The starting design is a 120-residue nanobody modelled against 3-ketoacyl-ACP reductase from Pseudomonadota, where it lies across several helical segments and their adjoining loops.

Target sequence: MPPALPALVDTDDATFDSLFAVNVKGSFNSMRQAATRLSQGGSVVNFSTSVIGLALPGYSVYGASKAAIETMTTIFAKELRGKNITVNAIAPGPTATALFLNGKTAETIERMSKMAALERLGTPDDIAAAVDFLAGPDSRWVNGQTLRANGGLV

Starting design: QVQLVESGGGLVQAGGSLRLSCAASGFDSDYRVNGWYRQAPGKQRELVAAIADNGTINYADFVEGRFTISRGNAKNTVYLQMNSLSVEDTAVYYCATLDVSKRRPDRVYWGQGTQVTVSS

Structure prediction before any mutation:
């Protein structure tokens, strides 16, 4: 989850272009390379965000860029018919990182850590485990999906 | 019981250095994010620096490369090395821990604070 961003009407072109270049074009390039490089039985795991489901002010452009990744994930999975390759996205909720504390009061940290039904932030290990599942042998029937790993946030 | 104890504060001339320490004990947690905060008179408590168990680090913009957060080796100690101090750095400095456990809701703990005073 990035730091707070301006409202849609206050987002300049440079910010818009940067978010889409990093998130959308970056994911597009990775998937296009995967089509040429993966052998039978491979996996592609893209990164979206659970923030889309929160509909927070300031996140419209960021959320749109991640929603684009989810759409490409579903369609690309279908386009790889015959190759036995899975394509999925993970959508993490708020995760306890050094960046998470940035710009937040004690009250805000406590409130945000309890938003999920499990009343805790995810850890990097929580997300890594979900990625390992999607990339590993136990998830071969999960294809074209976005997995929300967010402790019941959304 | 969880304890966070700050030390290393004091009086220092502008341009000088101090090293703050935060000794942590009593944690029963799977994952922690440690932070240093400060509060000057009449101002809100603000983040200075944070370090997470996964090794990631974050600094507030006003640090401008002057401070370094780190951890002790096998000890539960978090350090803040403060260099090139100015009068604007005068504040009470607090150690904080965001304590994440798979067994219970998150908790946030604070130390009692250590005074840093920078004189010209």
């Amino acid at each position: 989850m990035p730091p707070a961003l301006p409202a849609l009407v206050d987002t300049d072109d440079a910010t818009f272009d940067s978010l889409f270049a990093v998130n959308v074009k970056g994911s597009f390039n990775s998937m296009r390379q995967a089509a040429t490089r993966l052998s039978q039985g491979g996996s592609v795991v893209n990164f979206s965000t659970s923030v889309i489901g929160l509909a927070l002010p300031g996140y419209s452009v960021y959320g749109a860029s991640k929603a684009a990744i989810e759409t490409m994930t579903t369609i690309f999975a279908k386009e790889l018919r015959g190759k036995n390759i899975t394509v999925n996205a993970i959508a993490p909720g708020p995760t306890a990182t050094a960046l998470f504390l940035n710009g937040k009061t004690a009250e805000t940290i406590e409130r945000m850590s309890k938003m999920a039904a499990l009343e805790r932030l995810g850890t990097p290990d929580d997300i890594a485990a979900a990625v390992d599942f999607l990339a590993g042998p136990d998830s071969r029937w999960v294809n074209g999906q976005t997995l929300r790993a967010n402790g019941g946030l959304v | 019981q969880v304890q966070l104890v700050e030390s290393g504060g004091g009086l220092v001339q502008a341009g000088g250095s101090l090293r703050l320490s935060c000794a942590a004990s009593g944690f029963d947690s799977d994952y922690r994010v440690n932070g240093w905060y400060r509060q000057a008179p009449g101002k809100q408590r603000e983040l200075v620096a944070a370090i997470a168990d996964n090794g990631t680090i974050n600094y507030a913009d006003f640090v401008e490369g002057r401070f370094t957060i780190s951890r002790g080796n096998a000890k539960n100690t978090v350090y803040l090395q403060m260099n090139s101090l100015s009068v604007e750095d005068t504040a009470v400095y607090y150690c904080a821990t965001l304590d994440v456990s798979k067994r219970r809701p998150d908790r946030v703990y604070w130390g009692q604070g250590t005074q840093v005073t920078v004189s010209s």

Numbering runs sequentially along each chain, without an antibody scheme. The binder's Val33, Leu47 and CDR2 cover the target from Ala96 to Asn102, while its Tyr31 reaches from target Ala96 to Pro124. CDR3 follows the target loop from Glu119 to Thr123, and framework Trp110 rests on target Ala106. All structures and outcomes here are computed predictions about the interface, not measurements.

## Mutant 1: position 31

The binder takes tryptophan in place of Tyr31, a CDR1 residue that hydrogen-bonds to the backbone of target Ala96 and rests against Thr123 and Pro124. In silico, affinity declines relative to the parent, meaning the best design so far. No reliable pose emerges, but the larger ring may fit poorly.

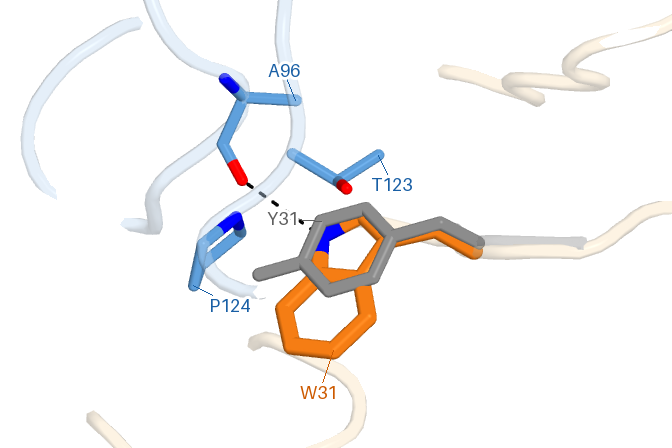
Tryptophan (orange) in place of Tyr31 (gray), with target Ala96, Thr123 and Pro124 (blue). In every panel, a dashed line is a polar contact in that particular model; the discussion ignores those that don't recur across predictions.

## Mutant 2: position 56

Isoleucine goes in place of Thr56, which hydrogen-bonds from CDR2 to the backbone of target Ala98. The mutant is predicted to underperform the parent. Its placement is uncertain, though losing the hydroxyl is a plausible cause.

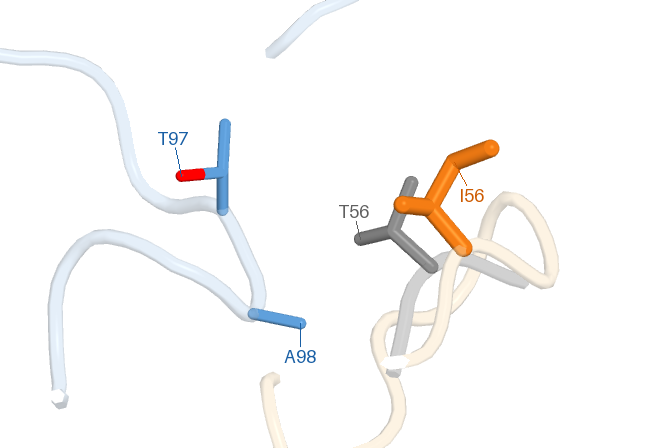
Isoleucine in place of Thr56, with target Thr97 and Ala98.

## Mutant 3: positions 54 and 105

This mutant has methionine in place of Asn54 in CDR2 and glycine in place of Pro105 in CDR3. The original residues touch target Pro124 and Glu119, respectively. Predicted affinity falls sharply. Glycine may loosen CDR3, but there is no dependable pose, and neither mutation can be blamed alone.

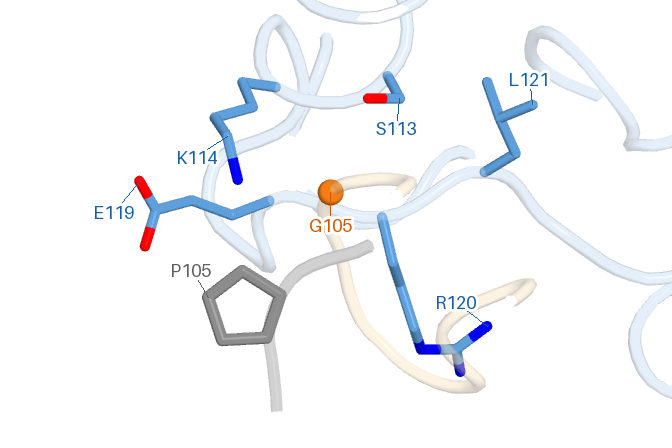
Glycine in place of Pro105, overlaid on the parent's pose, with target Ser113, Lys114 and Glu119 to Leu121.

## Mutant 4: position 108

CDR3 receives phenylalanine in place of Val108, which only grazes target Ile109. This leaves the nanobody a stronger predicted binder, and it becomes the parent. The ring lies against target Ala106, Ile109 and Glu110, probably covering helix surface that valine cannot reach. Binder Asp106 also trades a hydrogen bond to target Lys114 for one to Ser113.

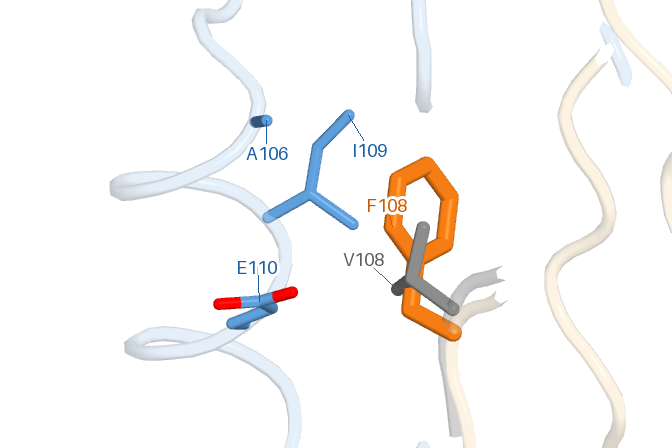
Phenylalanine in place of Val108, with target Ala106, Ile109 and Glu110.

## Mutant 5: positions 56 and 102

The mutations are glutamate in place of Thr56, which now only brushes target Ala98, and tyrosine in place of Lys102, a CDR3 residue that contacts target Arg120 and forms a salt bridge with Asp126. Modelled binding rises, and both are carried forward.

Glu56 lies against target Thr97 and hydrogen-bonds to the backbone of Ala98 and Leu99. These begin a helix, where exposed amides should suit a carboxylate. Tyr102 contacts target Arg120 and hydrogen-bonds to Thr123, while binder Asp106 loses its bond to target Ser113. Either mutation could supply the gain.

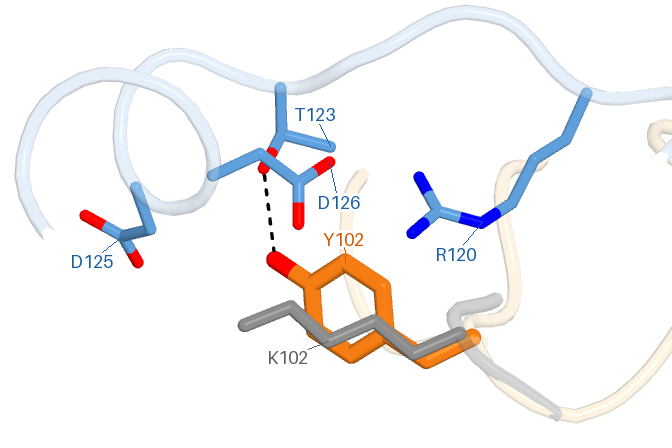
Tyrosine in place of Lys102, with target Arg120, Thr123, Asp125 and Asp126.

## Mutant 6: position 56

Tyrosine goes in place of Glu56, the partner of the target backbone at Ala98 and Leu99. With it, the target is predicted to be engaged far worse than by the parent. The pose is unresolved, but a bulky ring probably cannot reproduce the carboxylate's hydrogen bonding.

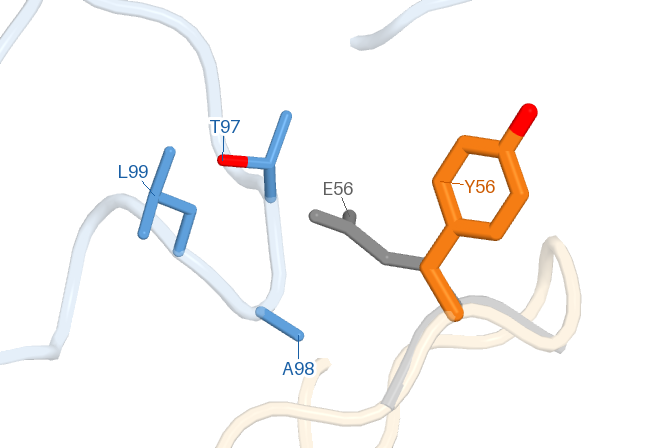
Tyrosine in place of Glu56, with target Thr97, Ala98 and Leu99.

## Mutant 7: position 28

CDR1 takes threonine in place of Asp28, which has no consistent contact with the target. Computed affinity is on par with the parent, which stays. Threonine makes no lasting contact either, so the position likely matters little.

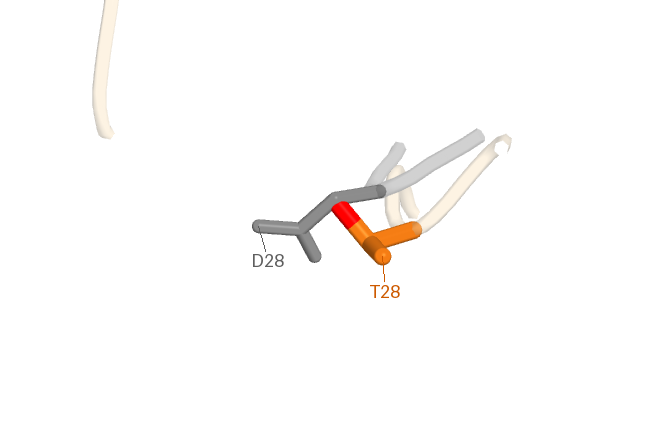
Threonine in place of Asp28, with no target residue near enough to draw.

## Mutant 8: positions 58 and 105

This mutant pairs valine in place of Asn58 with lysine in place of Pro105. Asn58, in CDR2, touches target Ala98 and Leu99 and hydrogen-bonds to Asn102, while Pro105 meets target Glu119. In the model, it underperforms the parent.

Val58 keeps the packing without the hydrogen bond, Lys105 forms a salt bridge with target Glu119, and binder Tyr31 loses its bond to target Ala96. Lost hydrogen bonds or a more flexible CDR3 may outweigh the new charge pair.

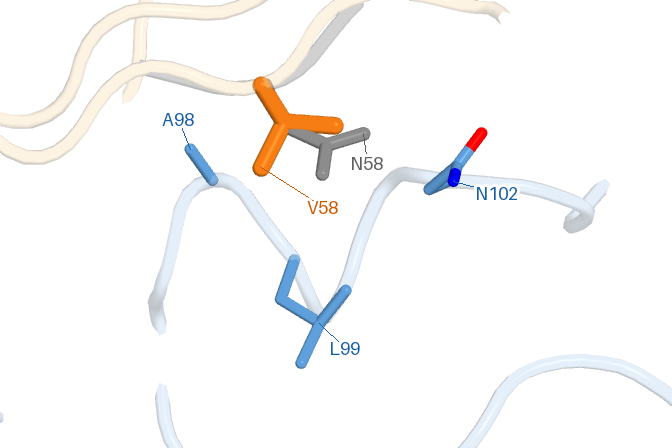
Valine in place of Asn58, with target Ala98, Leu99 and Asn102.

## Mutant 9: positions 57 and 58

Glycine goes in place of both Ile57, which skims target Ala98, and Asn58, which contacts target Ala98, Leu99 and Asn102. Expected affinity falls steeply. Both glycines only brush Ala98, and binder Phe108 loses its packing against target Ile109. Reduced contact and a floppier CDR2 may both contribute.

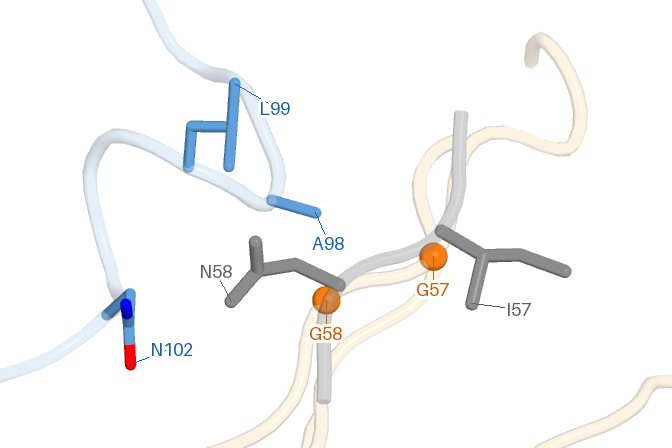
Glycines in place of Ile57 and Asn58, with target Ala98, Leu99 and Asn102.

## Mutant 10: position 98

CDR3 has threonine in place of Leu98, which leans on target Ile109 in the parent. The mutation leaves a much weaker predicted binder, with no trustworthy pose. A short, polar side chain probably serves this hydrophobic spot poorly.

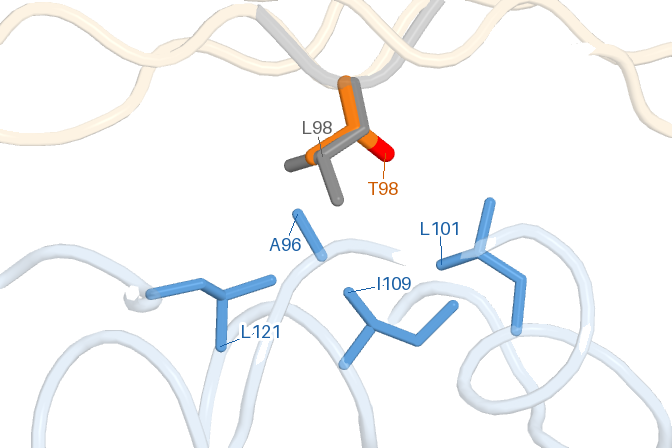
Threonine in place of Leu98, with target Ala96, Leu101, Ile109 and Leu121.

## Mutant 11: position 102

Glutamate goes in place of Tyr102, which contacts target Arg120 and hydrogen-bonds to Thr123. Predicted binding stays level, and the parent is kept. Glu102 gives up those contacts and sits near the like charge of target Asp126, so the contacts do not explain this tolerance.

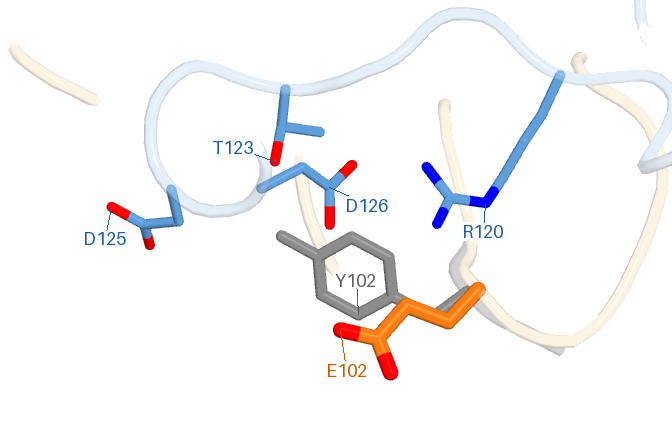
Glutamate in place of Tyr102, with target Arg120, Thr123, Asp125 and Asp126.

## Mutant 12: positions 102 and 108

Glutamate in place of Tyr102 is now joined by tyrosine in place of Phe108. The old residues touch target Arg120 and Thr123, and target Ala106, Ile109 and Glu110, respectively. With both mutations, modelled engagement is far poorer than the parent's.

Glu102 again lies near target Asp126, and Tyr108 loses contact with target Ala106. Since the glutamate alone is tolerated, the added hydroxyl at 108 is the likely cause, perhaps because it is costly to bury.

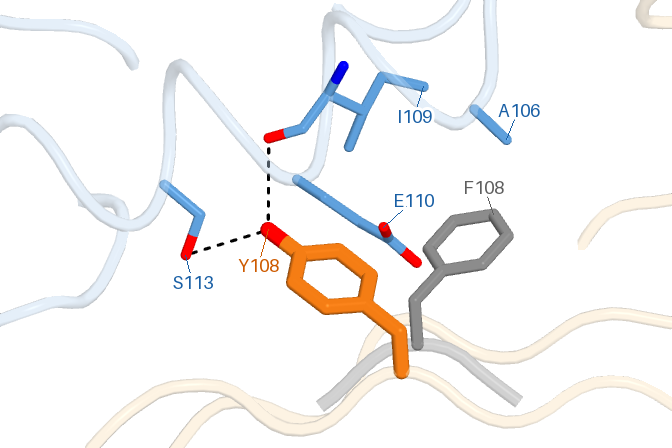
Tyrosine in place of Phe108, with target Ala106, Ile109, Glu110 and Ser113.

## Mutant 13: positions 59 and 105

The mutations are leucine in place of Tyr59, a CDR2 residue grazing target Asn102, and alanine in place of Pro105, which rests on target Glu119. In silico, affinity roughly matches the parent's, and neither is adopted.

Leu59 has no steady contact, and Ala105 hardly reaches Glu119. Binder Tyr31, Glu56 and Asn58 lose some interactions, but binder Leu98 gains packing against target Phe100 and Leu101, which may compensate.

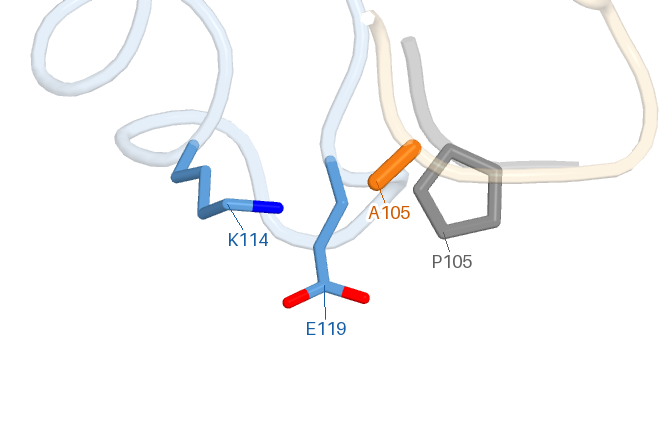
Alanine in place of Pro105, with target Lys114 and Glu119.

## Mutant 14: positions 56 and 102

Leucine in place of Glu56 accompanies arginine in place of Tyr102. Glu56 bonds to the target backbone at Ala98 and Leu99, and Tyr102 to target Thr123. The mutant is predicted to underperform the parent by a wide margin and cannot be placed reliably. Leucine's inability to make side-chain hydrogen bonds is a plausible cause, although arginine may contribute.

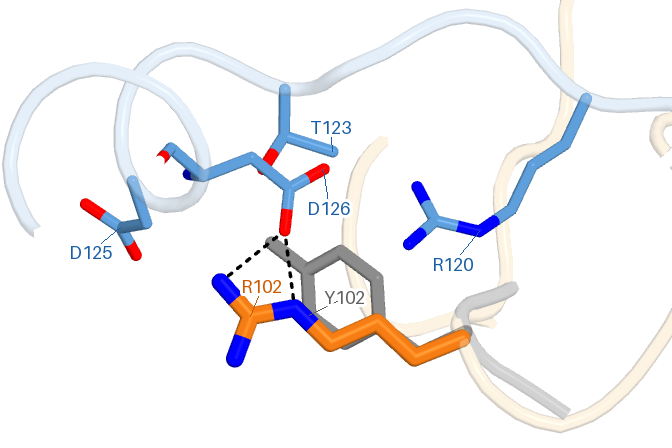
Arginine in place of Tyr102, with target Arg120, Thr123, Asp125 and Asp126.

## Mutant 15: positions 56 and 102

Serine in place of Glu56 and histidine in place of Tyr102 alter the same links to target Ala98, Leu99 and Thr123. Computed affinity falls.

Ser56 keeps the backbone bond to Ala98 but not to Leu99, while His102 touches target Arg120 and hydrogen-bonds to Asp126. Binder Asn58 loses its bond to target Asn102, though other contacts appear elsewhere. Serine may be too short to replace glutamate, but its effect is not isolated.

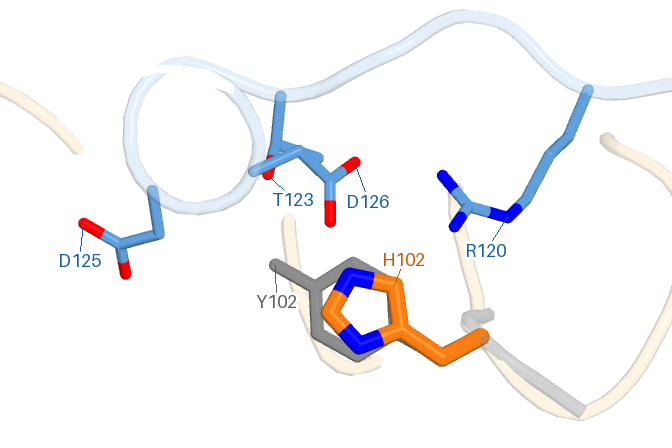
Histidine in place of Tyr102, with target Arg120, Thr123, Asp125 and Asp126.

## Mutant 16: positions 58 and 106

This mutant has tyrosine in place of Asn58 and threonine in place of Asp106. Asn58 contacts target Ala98, Leu99 and Asn102. Asp106, in CDR3, touches target Ser113 and Arg120 and hydrogen-bonds to the backbone of Glu119 and Leu121. The pair makes a stronger predicted binder, which becomes the parent.

Both new residues preserve their predecessors' contacts, and Thr106 adds packing against target Leu121. Binder Val33 gains target Ala98 and binder Leu98 gains target Leu101 and Leu121, although binder Tyr31 loses its hydrogen bond. Closer nonpolar packing may explain the gain, which cannot be assigned to either mutation.

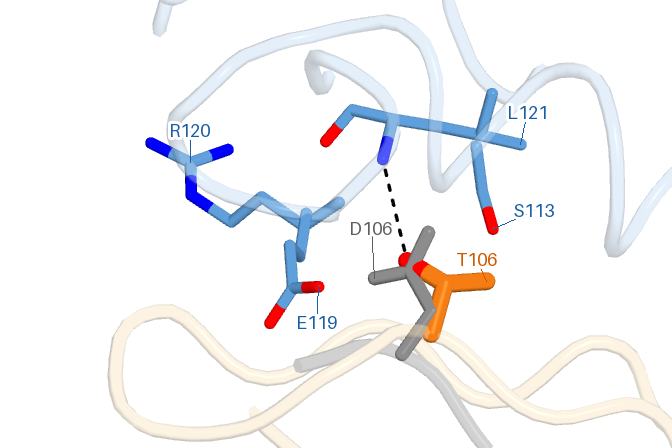
Threonine in place of Asp106, with target Ser113, Glu119, Arg120 and Leu121.

## Mutant 17: position 58

Lysine goes in place of Tyr58, which lies on target Ala98 and Leu99 and hydrogen-bonds to Asn102. Modelled binding stays level, and tyrosine is retained. Lysine covers the same residues without that bond, suggesting that its long side chain can stand in for the ring.

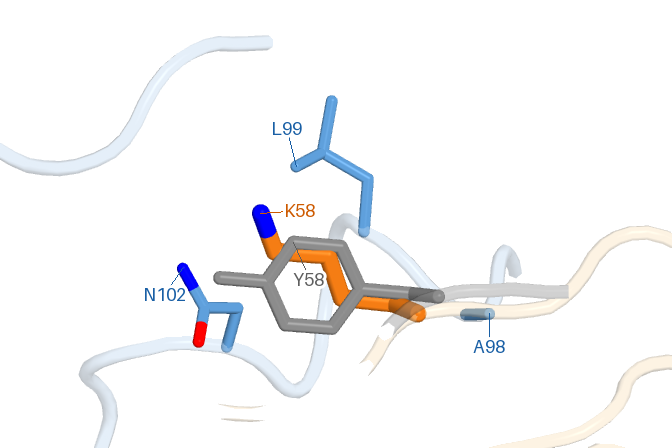
Lysine in place of Tyr58, with target Ala98, Leu99 and Asn102.

## Mutant 18: positions 52 and 98

Glycine in place of Ala52 comes with threonine in place of Leu98. Ala52, in CDR2, just reaches target Ala98, whereas Leu98 now nestles among target Ala96, Leu101, Ile109 and Leu121. With these mutations, the target is expected to be engaged far worse than by the parent.

Gly52 makes no stable contact, Thr98 only skims target Leu101 and Leu121, and binder Thr106 loses its packing against target Arg120. Because Thr98 alone is very damaging in an earlier parent, lost hydrophobic packing is the likeliest reason.

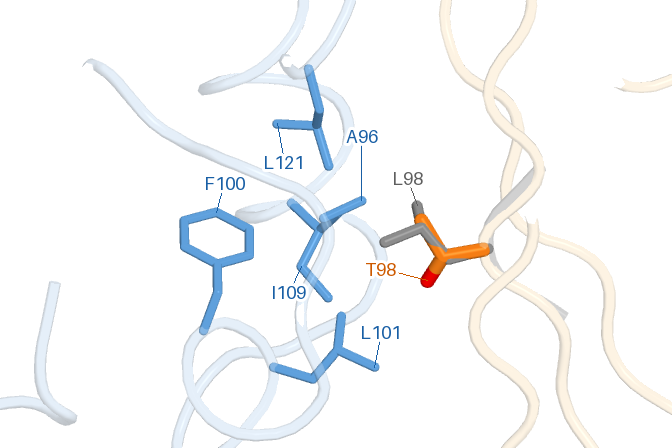
Threonine in place of Leu98, with target Ala96, Phe100, Leu101, Ile109 and Leu121.

## The resulting design and the target's preferences

The best design overall is mutant 16: QVQLVESGGGLVQAGGSLRLSCAASGFDSDYRVNGWYRQAPGKQRELVAAIADNGEIYYADFVEGRFTISRGNAKNTVYLQMNSLSVEDTAVYYCATLDVSYRRPTRFYWGQGTQVTVSS

It differs from the start by Glu56, Tyr58, Tyr102, Thr106 and Phe108. It is predicted to bind far better, and its interface is modelled with confidence.

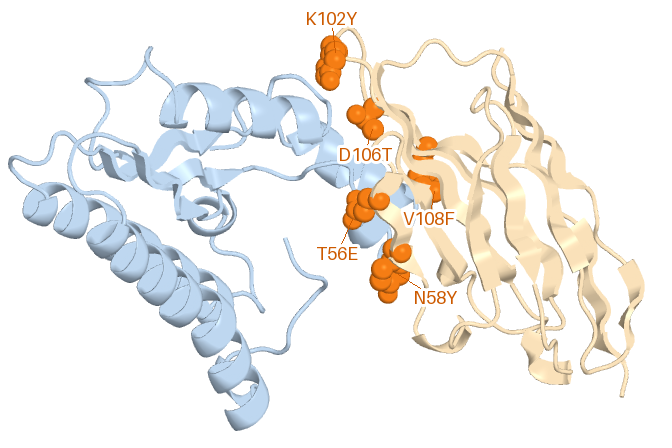
The final complex, with the target pale blue, the binder pale orange and side chains that differ from the start as orange spheres.

The predictions favor hydrophobic anchors in CDR3: leucine at 98, among target Leu101, Ile109 and Leu121, and phenylalanine at 108, against the target helix from Ala106 to Glu110. In CDR2 they favor glutamate at 56, bonding to the backbone of target Ala98 and Leu99, and a long side chain with a polar end at 58, where tyrosine and lysine perform alike. Threonine at 106 fits the target loop from Glu119 to Leu121, though its benefit is seen only in combination. Tyrosine is preferred to tryptophan at binder position 31.

There is some latitude at binder positions 28 and 102, and at 59 and 105 when leucine and alanine come together. The models argue against threonine at 98, tyrosine at 108, hydrophobic or aromatic residues at 56, and paired glycines at 57 and 58.